Client: The target is sirohydrochlorin chelatase from Propionibacteriales: MRLVSVAHGTRHATGNDVAARITAAAGERLGVPAVASYVELAEPLFADVMAAGSGAVVPLLLSTGYHVRHDLPRMVGAGLLGRPLGPDPLLAQAQAERLREVGAEPGRPVVLVAAGSSDPVADRDQRLAAQYLGEEWGAPVQVATLAGRGRRPVEVVTPDHAVSLYLLSPGFFADRARRESGCELVSEVLGDHRLVVELVVQRYRALTQARVSA

The starting minibinder is: MTPAERVEDLHDEIEAYFLNDATRSEVKSLWRQLRRARNAGDVSRERYREMAKLLRKSMPEALLIEAEQR

Consultant: All structures and binding outcomes here are computed predictions, not laboratory measurements.

Client: What happens in the first trial, with E15Q and F18Y in the binder's first helix?

Consultant: The modelled interaction gets weaker. In the parent sequence, Glu15 forms a salt bridge with target Arg11, hydrogen-bonds to its backbone and to Thr10, and rests against Leu41. Binder Phe18 lies against target Glu40 and His67. The variant has no reliable placement, so its contacts are unknown. Glutamine cannot keep a salt bridge, but the added tyrosine hydroxyl could also be responsible.

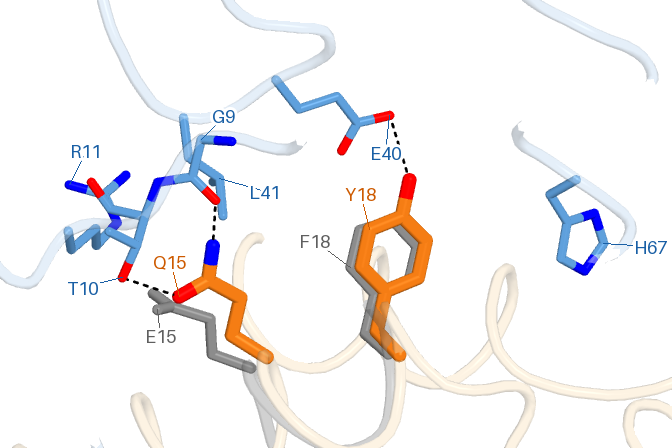
E15Q and F18Y near target Thr10, Arg11, Glu40 and His67, with old side chains gray, new ones orange and target residues blue. Here and below, any dashes link polar atoms that lie close in one sampled model; the text goes by what most predictions agree on, which may be fewer bonds.

Client: How about E8W with D9Y, earlier in that helix?

Consultant: This is expected to be a much weaker binder, with no dependable bound arrangement. Binder Glu8 holds target Arg11 through a salt bridge and a backbone hydrogen bond, while Asp9 only grazes target Phe172. Two bulky aromatics replace two acids, and the lost charge pairing is a plausible cause.

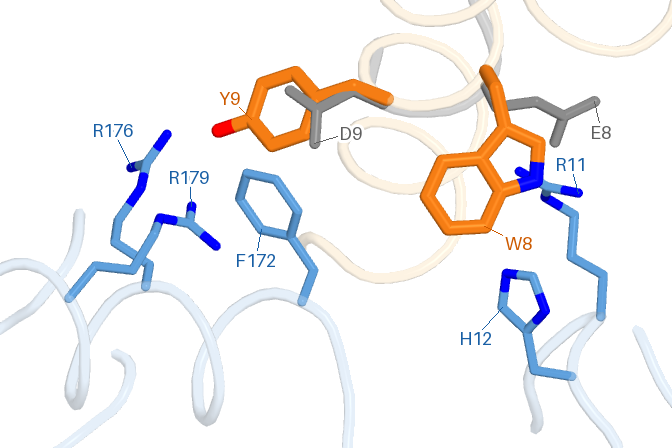
E8W and D9Y, overlaid on the earlier design's pose, near target Arg11, His12 and Phe172.

Client: What does D9T do?

Consultant: Predicted binding is essentially unchanged, so the parent sequence stays. Threonine brushes target Phe172 as lightly as aspartate does, suggesting that this acid is dispensable. Binder Glu13 also loses its salt bridge to target Arg176, without evident cost.

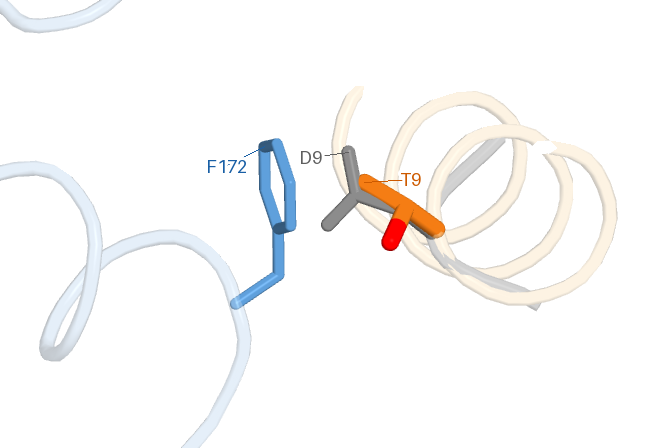
D9T beside target Phe172.

Client: And E15L and Y17E, together with L64Y in the third helix?

Consultant: The modelled interface deteriorates sharply, and the binder's position becomes uncertain. Leucine cannot reproduce Glu15's polar bonds. Binder Tyr17 normally leans on target Ala147 and Phe173 and hydrogen-bonds to Arg176; glutamate might pair with that arginine but offers no ring for packing. Binder Leu64 has no consistent contact at this stage. The blame cannot be divided among the three.

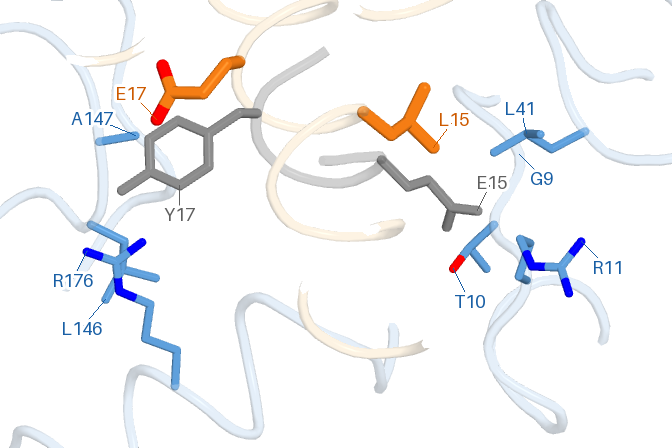
E15L and Y17E near target Thr10, Arg11, Ala147 and Arg176.

Client: What about A16V by itself?

Consultant: It ranks worse, and no convincing complex emerges. Binder Ala16 nestles against target Phe172 and Phe173. Valine is more hydrophobic, but its branched side chain may be too large for that space, and it is less suited to a helix than alanine.

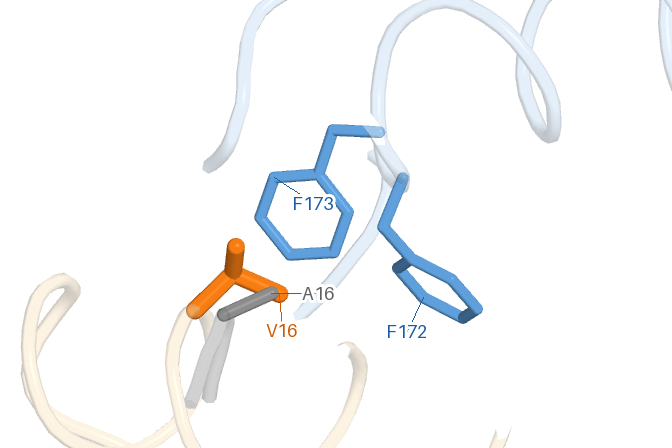
A16V beside target Phe172 and Phe173.

Client: Suppose E8W is made alone?

Consultant: That is predicted to impair binding severely, again leaving the pose unresolved. So E8W needs no help from D9Y to do damage. Tryptophan cannot replace Glu8's salt bridge to target Arg11, and its bulk may interfere too.

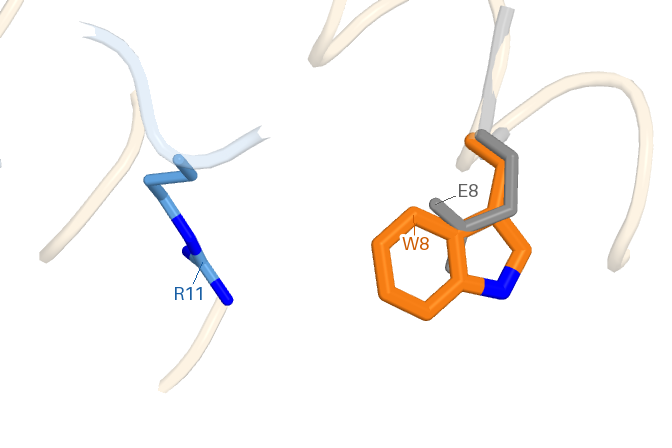
E8W beside target Arg11.

Client: How does a trial of H11L, L19A and M51Y fare?

Consultant: The modelled interaction gets stronger, and this becomes the parent sequence. Binder Leu11 lies against target Arg11, as histidine did. Ala19 keeps leucine's contact with target His8 and adds a backbone hydrogen bond to it. In the third helix, Tyr51 skims target Arg11 and Leu41, where methionine had no lasting contact, and binder Leu54 now meets target Glu40 and Leu41. A smaller residue at 19 may let the helix settle closer, though no single mutation can take the credit.

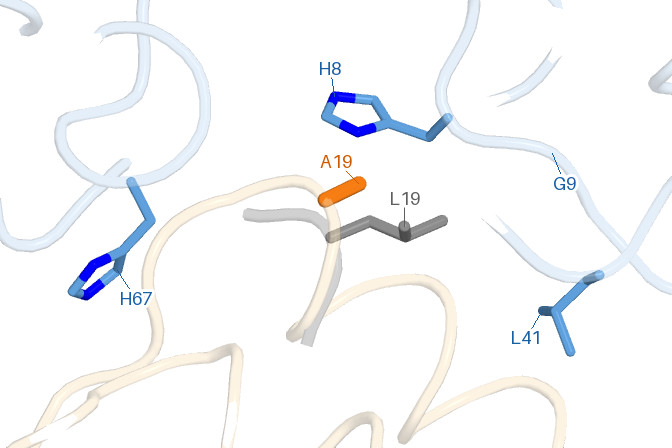
L19A near target His8, Gly9, Leu41 and His67.

Client: From there, what do L11A, D12Y and N20K do?

Consultant: The variant ranks far worse and cannot be placed with confidence. All three positions touch the target in the parent sequence. Binder Leu11 covers target Arg11, and Asn20 sits against Ala115 and Phe173. Binder Asp12 forms a salt bridge with target Arg11, hydrogen-bonds to His12 and contacts Phe172. Losing that acid is a reasonable suspect, but so are the reduced packing at 11 and the long, positive lysine at 20.

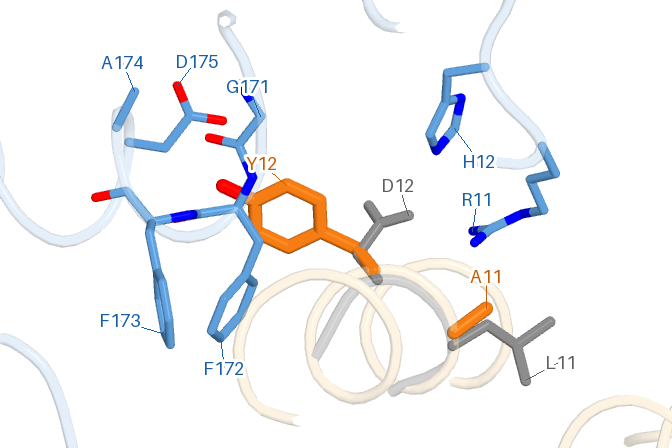
D12Y and L11A, overlaid on the earlier design's pose, near target Arg11, His12 and Phe172.

Client: What is the result of F18H?

Consultant: It is predicted to improve binding, and it is carried forward. In the current parent sequence, Phe18 simply rests on target Glu40. Histidine hydrogen-bonds to that acid, packs against target His67 and makes a backbone hydrogen bond with it, while binder Thr23 loses contact with target Gly148. A compact ring that can donate a hydrogen bond seems to suit this polar patch better than a purely hydrophobic one.

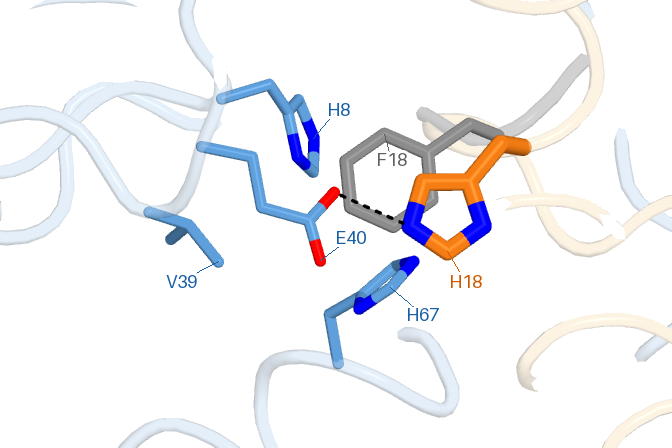
F18H near target His8, Glu40 and His67.

Client: And E50Y, in the third helix?

Consultant: The modelled interaction gets much weaker. Tyrosine contacts target Leu41 just as glutamate does. Elsewhere, binder Leu11 loses its packing on target Arg11, and His18 its packing on His67. In exchange, binder Asp12, Thr23 and Glu26 gain contacts with target His12, Gly148 and Arg152, respectively. The large ring may shift the binder, but these mixed changes do not explain so large a drop.

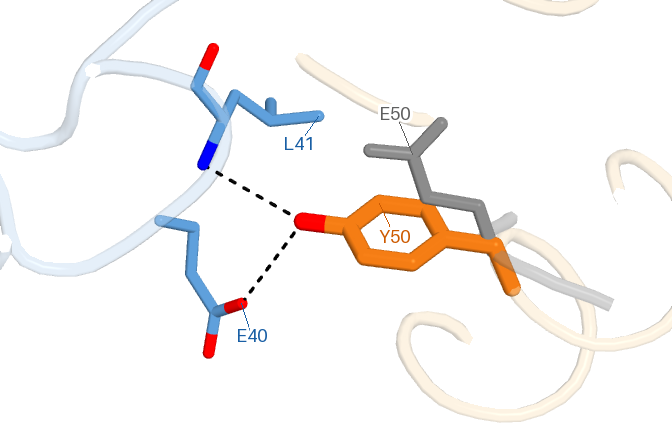
E50Y near target Glu40 and Leu41.

Client: What comes of E61T with L64A, further along that helix?

Consultant: The modelled interface improves, and both mutations join the parent sequence. Binder positions 61 and 64 lie against target Tyr66 before and after, now with smaller side chains. Glu61 also sat near target Asp71, so threonine removes a likely repulsion between acids. That relief or a closer fit around the tyrosine could explain the gain, which comes despite binder His18 losing its packing on target His67.

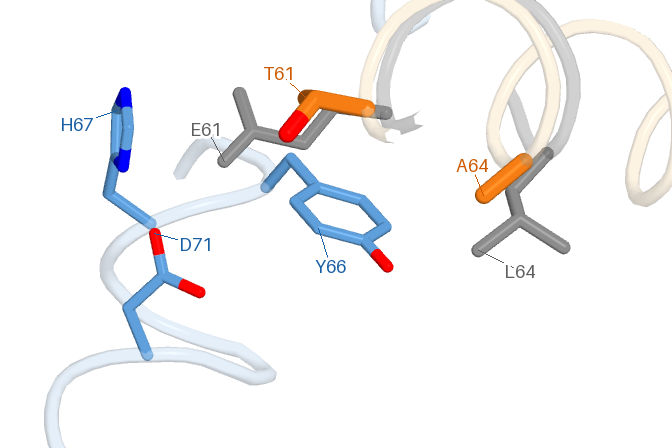
E61T and L64A near target Tyr66, His67 and Asp71.

Client: How do E8D and D9L turn out?

Consultant: The pair ranks about level with the parent sequence and is not kept. Binder Asp8 preserves both the salt bridge and the backbone hydrogen bond to target Arg11. Set beside the tryptophan result, this suggests that a shorter side chain is acceptable if it stays acidic. Binder Leu9 makes fuller contact with target Phe172 than aspartate does, without a net benefit here.

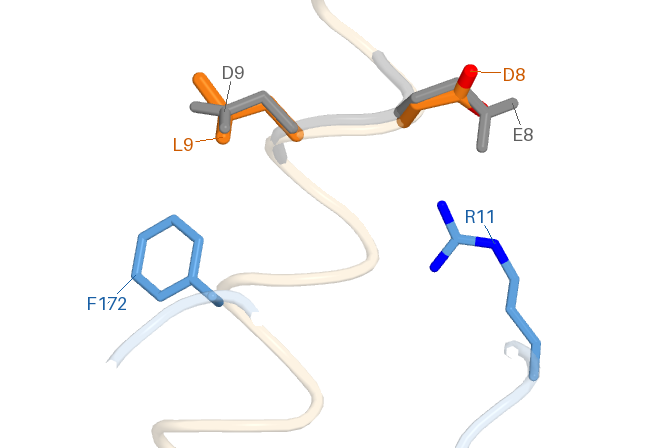
E8D and D9L beside target Arg11 and Phe172.

Client: What about E15F, N20D and L54F?

Consultant: A far weaker binder is expected, with no trustworthy pose. Phenylalanine cannot make Glu15's bonds to target Thr10 and Arg11. Aspartate puts a charge where binder Asn20 meets target Ala115 and Phe173, and Phe54 adds bulk where leucine fits against target Glu40 and Leu41. Every replacement of Glu15 so far accompanies a predicted loss, though always alongside other mutations.

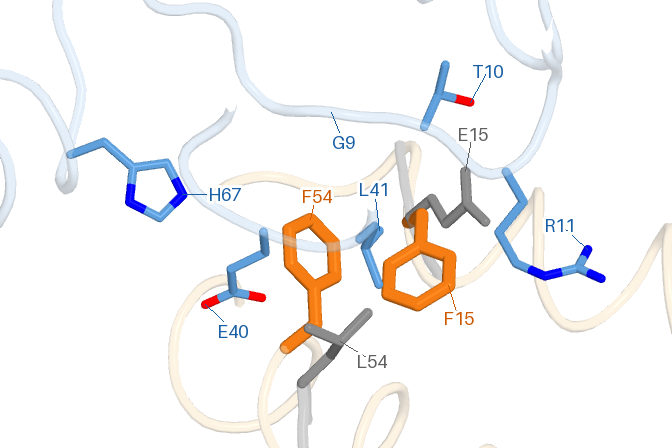
E15F and L54F near target Thr10, Arg11, Glu40 and Leu41.

Client: And W31T and R36K in the second helix, combined with E50K?

Consultant: The modelled interaction holds about steady, so the parent sequence is retained. Binder positions 31 and 36 have no regular target contact in either form. Lys50 touches target Leu41 more lightly than glutamate, and binder Leu54 loses contact with target Glu40. In this combination, position 50 tolerates a reversed charge, perhaps because flexible lysine can move aside more easily than tyrosine.

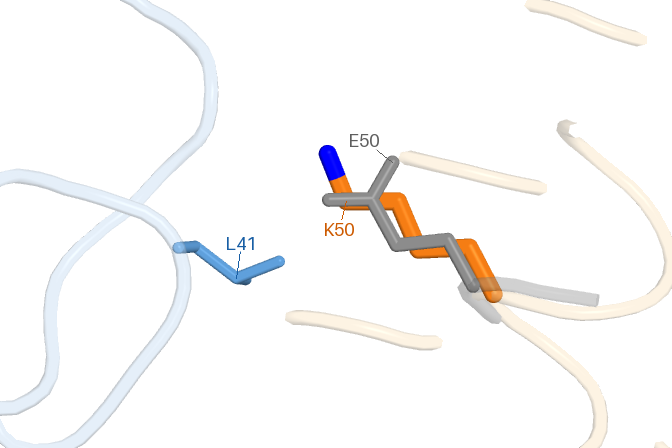
E50K beside target Leu41.

Client: What happens with D9L, E50K and P60A together?

Consultant: This is expected to be a stronger binder, and it becomes the parent sequence. Binder Leu9 settles against target Phe172, while Lys50 only grazes Leu41. Binder Glu15 gains packing on target Arg11 and His18 on Glu40, and Glu26 regains a salt bridge to Arg152, although Leu54 lets go of Glu40. Position 60 makes no consistent target contact as either residue, but replacing proline may steady the third helix. D9L and E50K each appeared in neutral trials, which hints at P60A or the combination without isolating either.

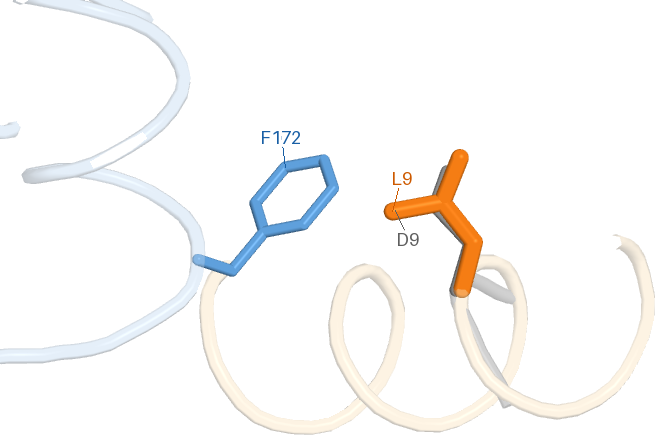
D9L beside target Phe172.

Client: What does I65T do?

Consultant: It makes little difference to predicted binding and is not adopted. Binder Ile65 packs against target Tyr66 and Asp119, whereas threonine only skims those residues, Ser118 and Pro120. The snug hydrophobic contact seems not to be essential here.

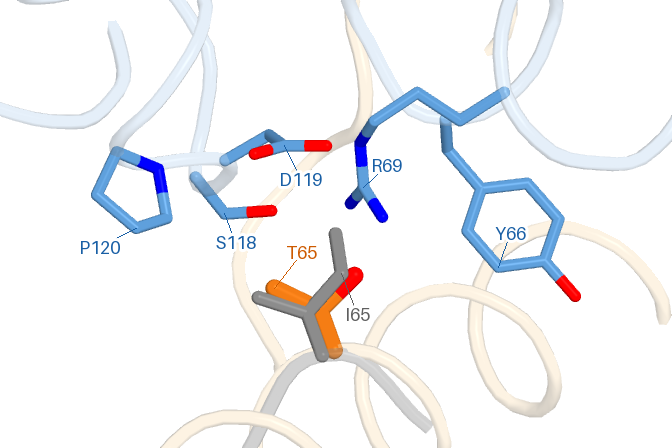
I65T near target Tyr66, Ser118, Asp119 and Pro120.

Client: Which design is best overall?

Consultant: The one carrying D9L, H11L, F18H, L19A, E50K, M51Y, P60A, E61T and L64A. It ranks far better than the start, and its interface is predicted with confidence.

Its sequence is: MTPAERVELLLDEIEAYHANDATRSEVKSLWRQLRRARNAGDVSRERYRKYAKLLRKSMATALAIEAEQR

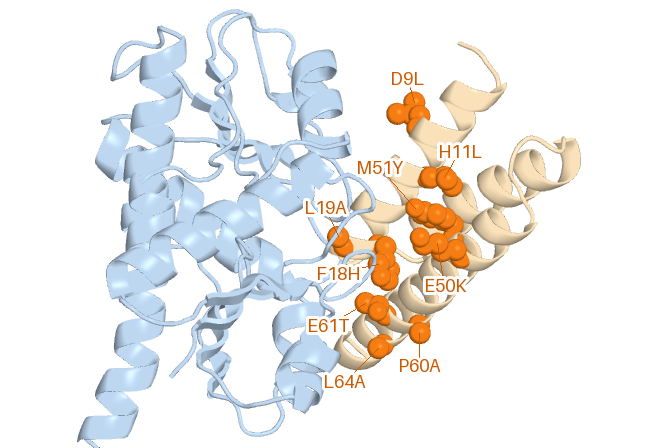
The whole final complex, with the target pale blue, the binder pale orange and side chains that differ from the start as orange spheres.

Client: So what does this target want from a binder?

Consultant: The predictions favor a first helix that surrounds target Arg11 with acids at binder positions 8, 12 and 15. The evidence is clearest at 8, where glutamate or aspartate serves. Against target Phe172 and Phe173, they favor a small Ala16, with Leu9, Tyr17 and Asn20 packing around it. They also favor a hydrogen-bonding His18 facing target Glu40, and the best design has a small Ala19 at target His8.

Beyond that helix, binder Asp21 bonds to target Tyr66, Ser117 and Ser118, while Glu26 and Lys57 pair with target Arg152 and Glu40, though no trial changes these three. On the third helix, the predictions favor small, uncharged residues at 61 and 64 against target Tyr66.

They argue against tryptophan at binder position 8, valine at 16 and tyrosine at 50. With less certainty, they also discourage giving up the acids at 12 and 15 or placing an acid near target Asp71.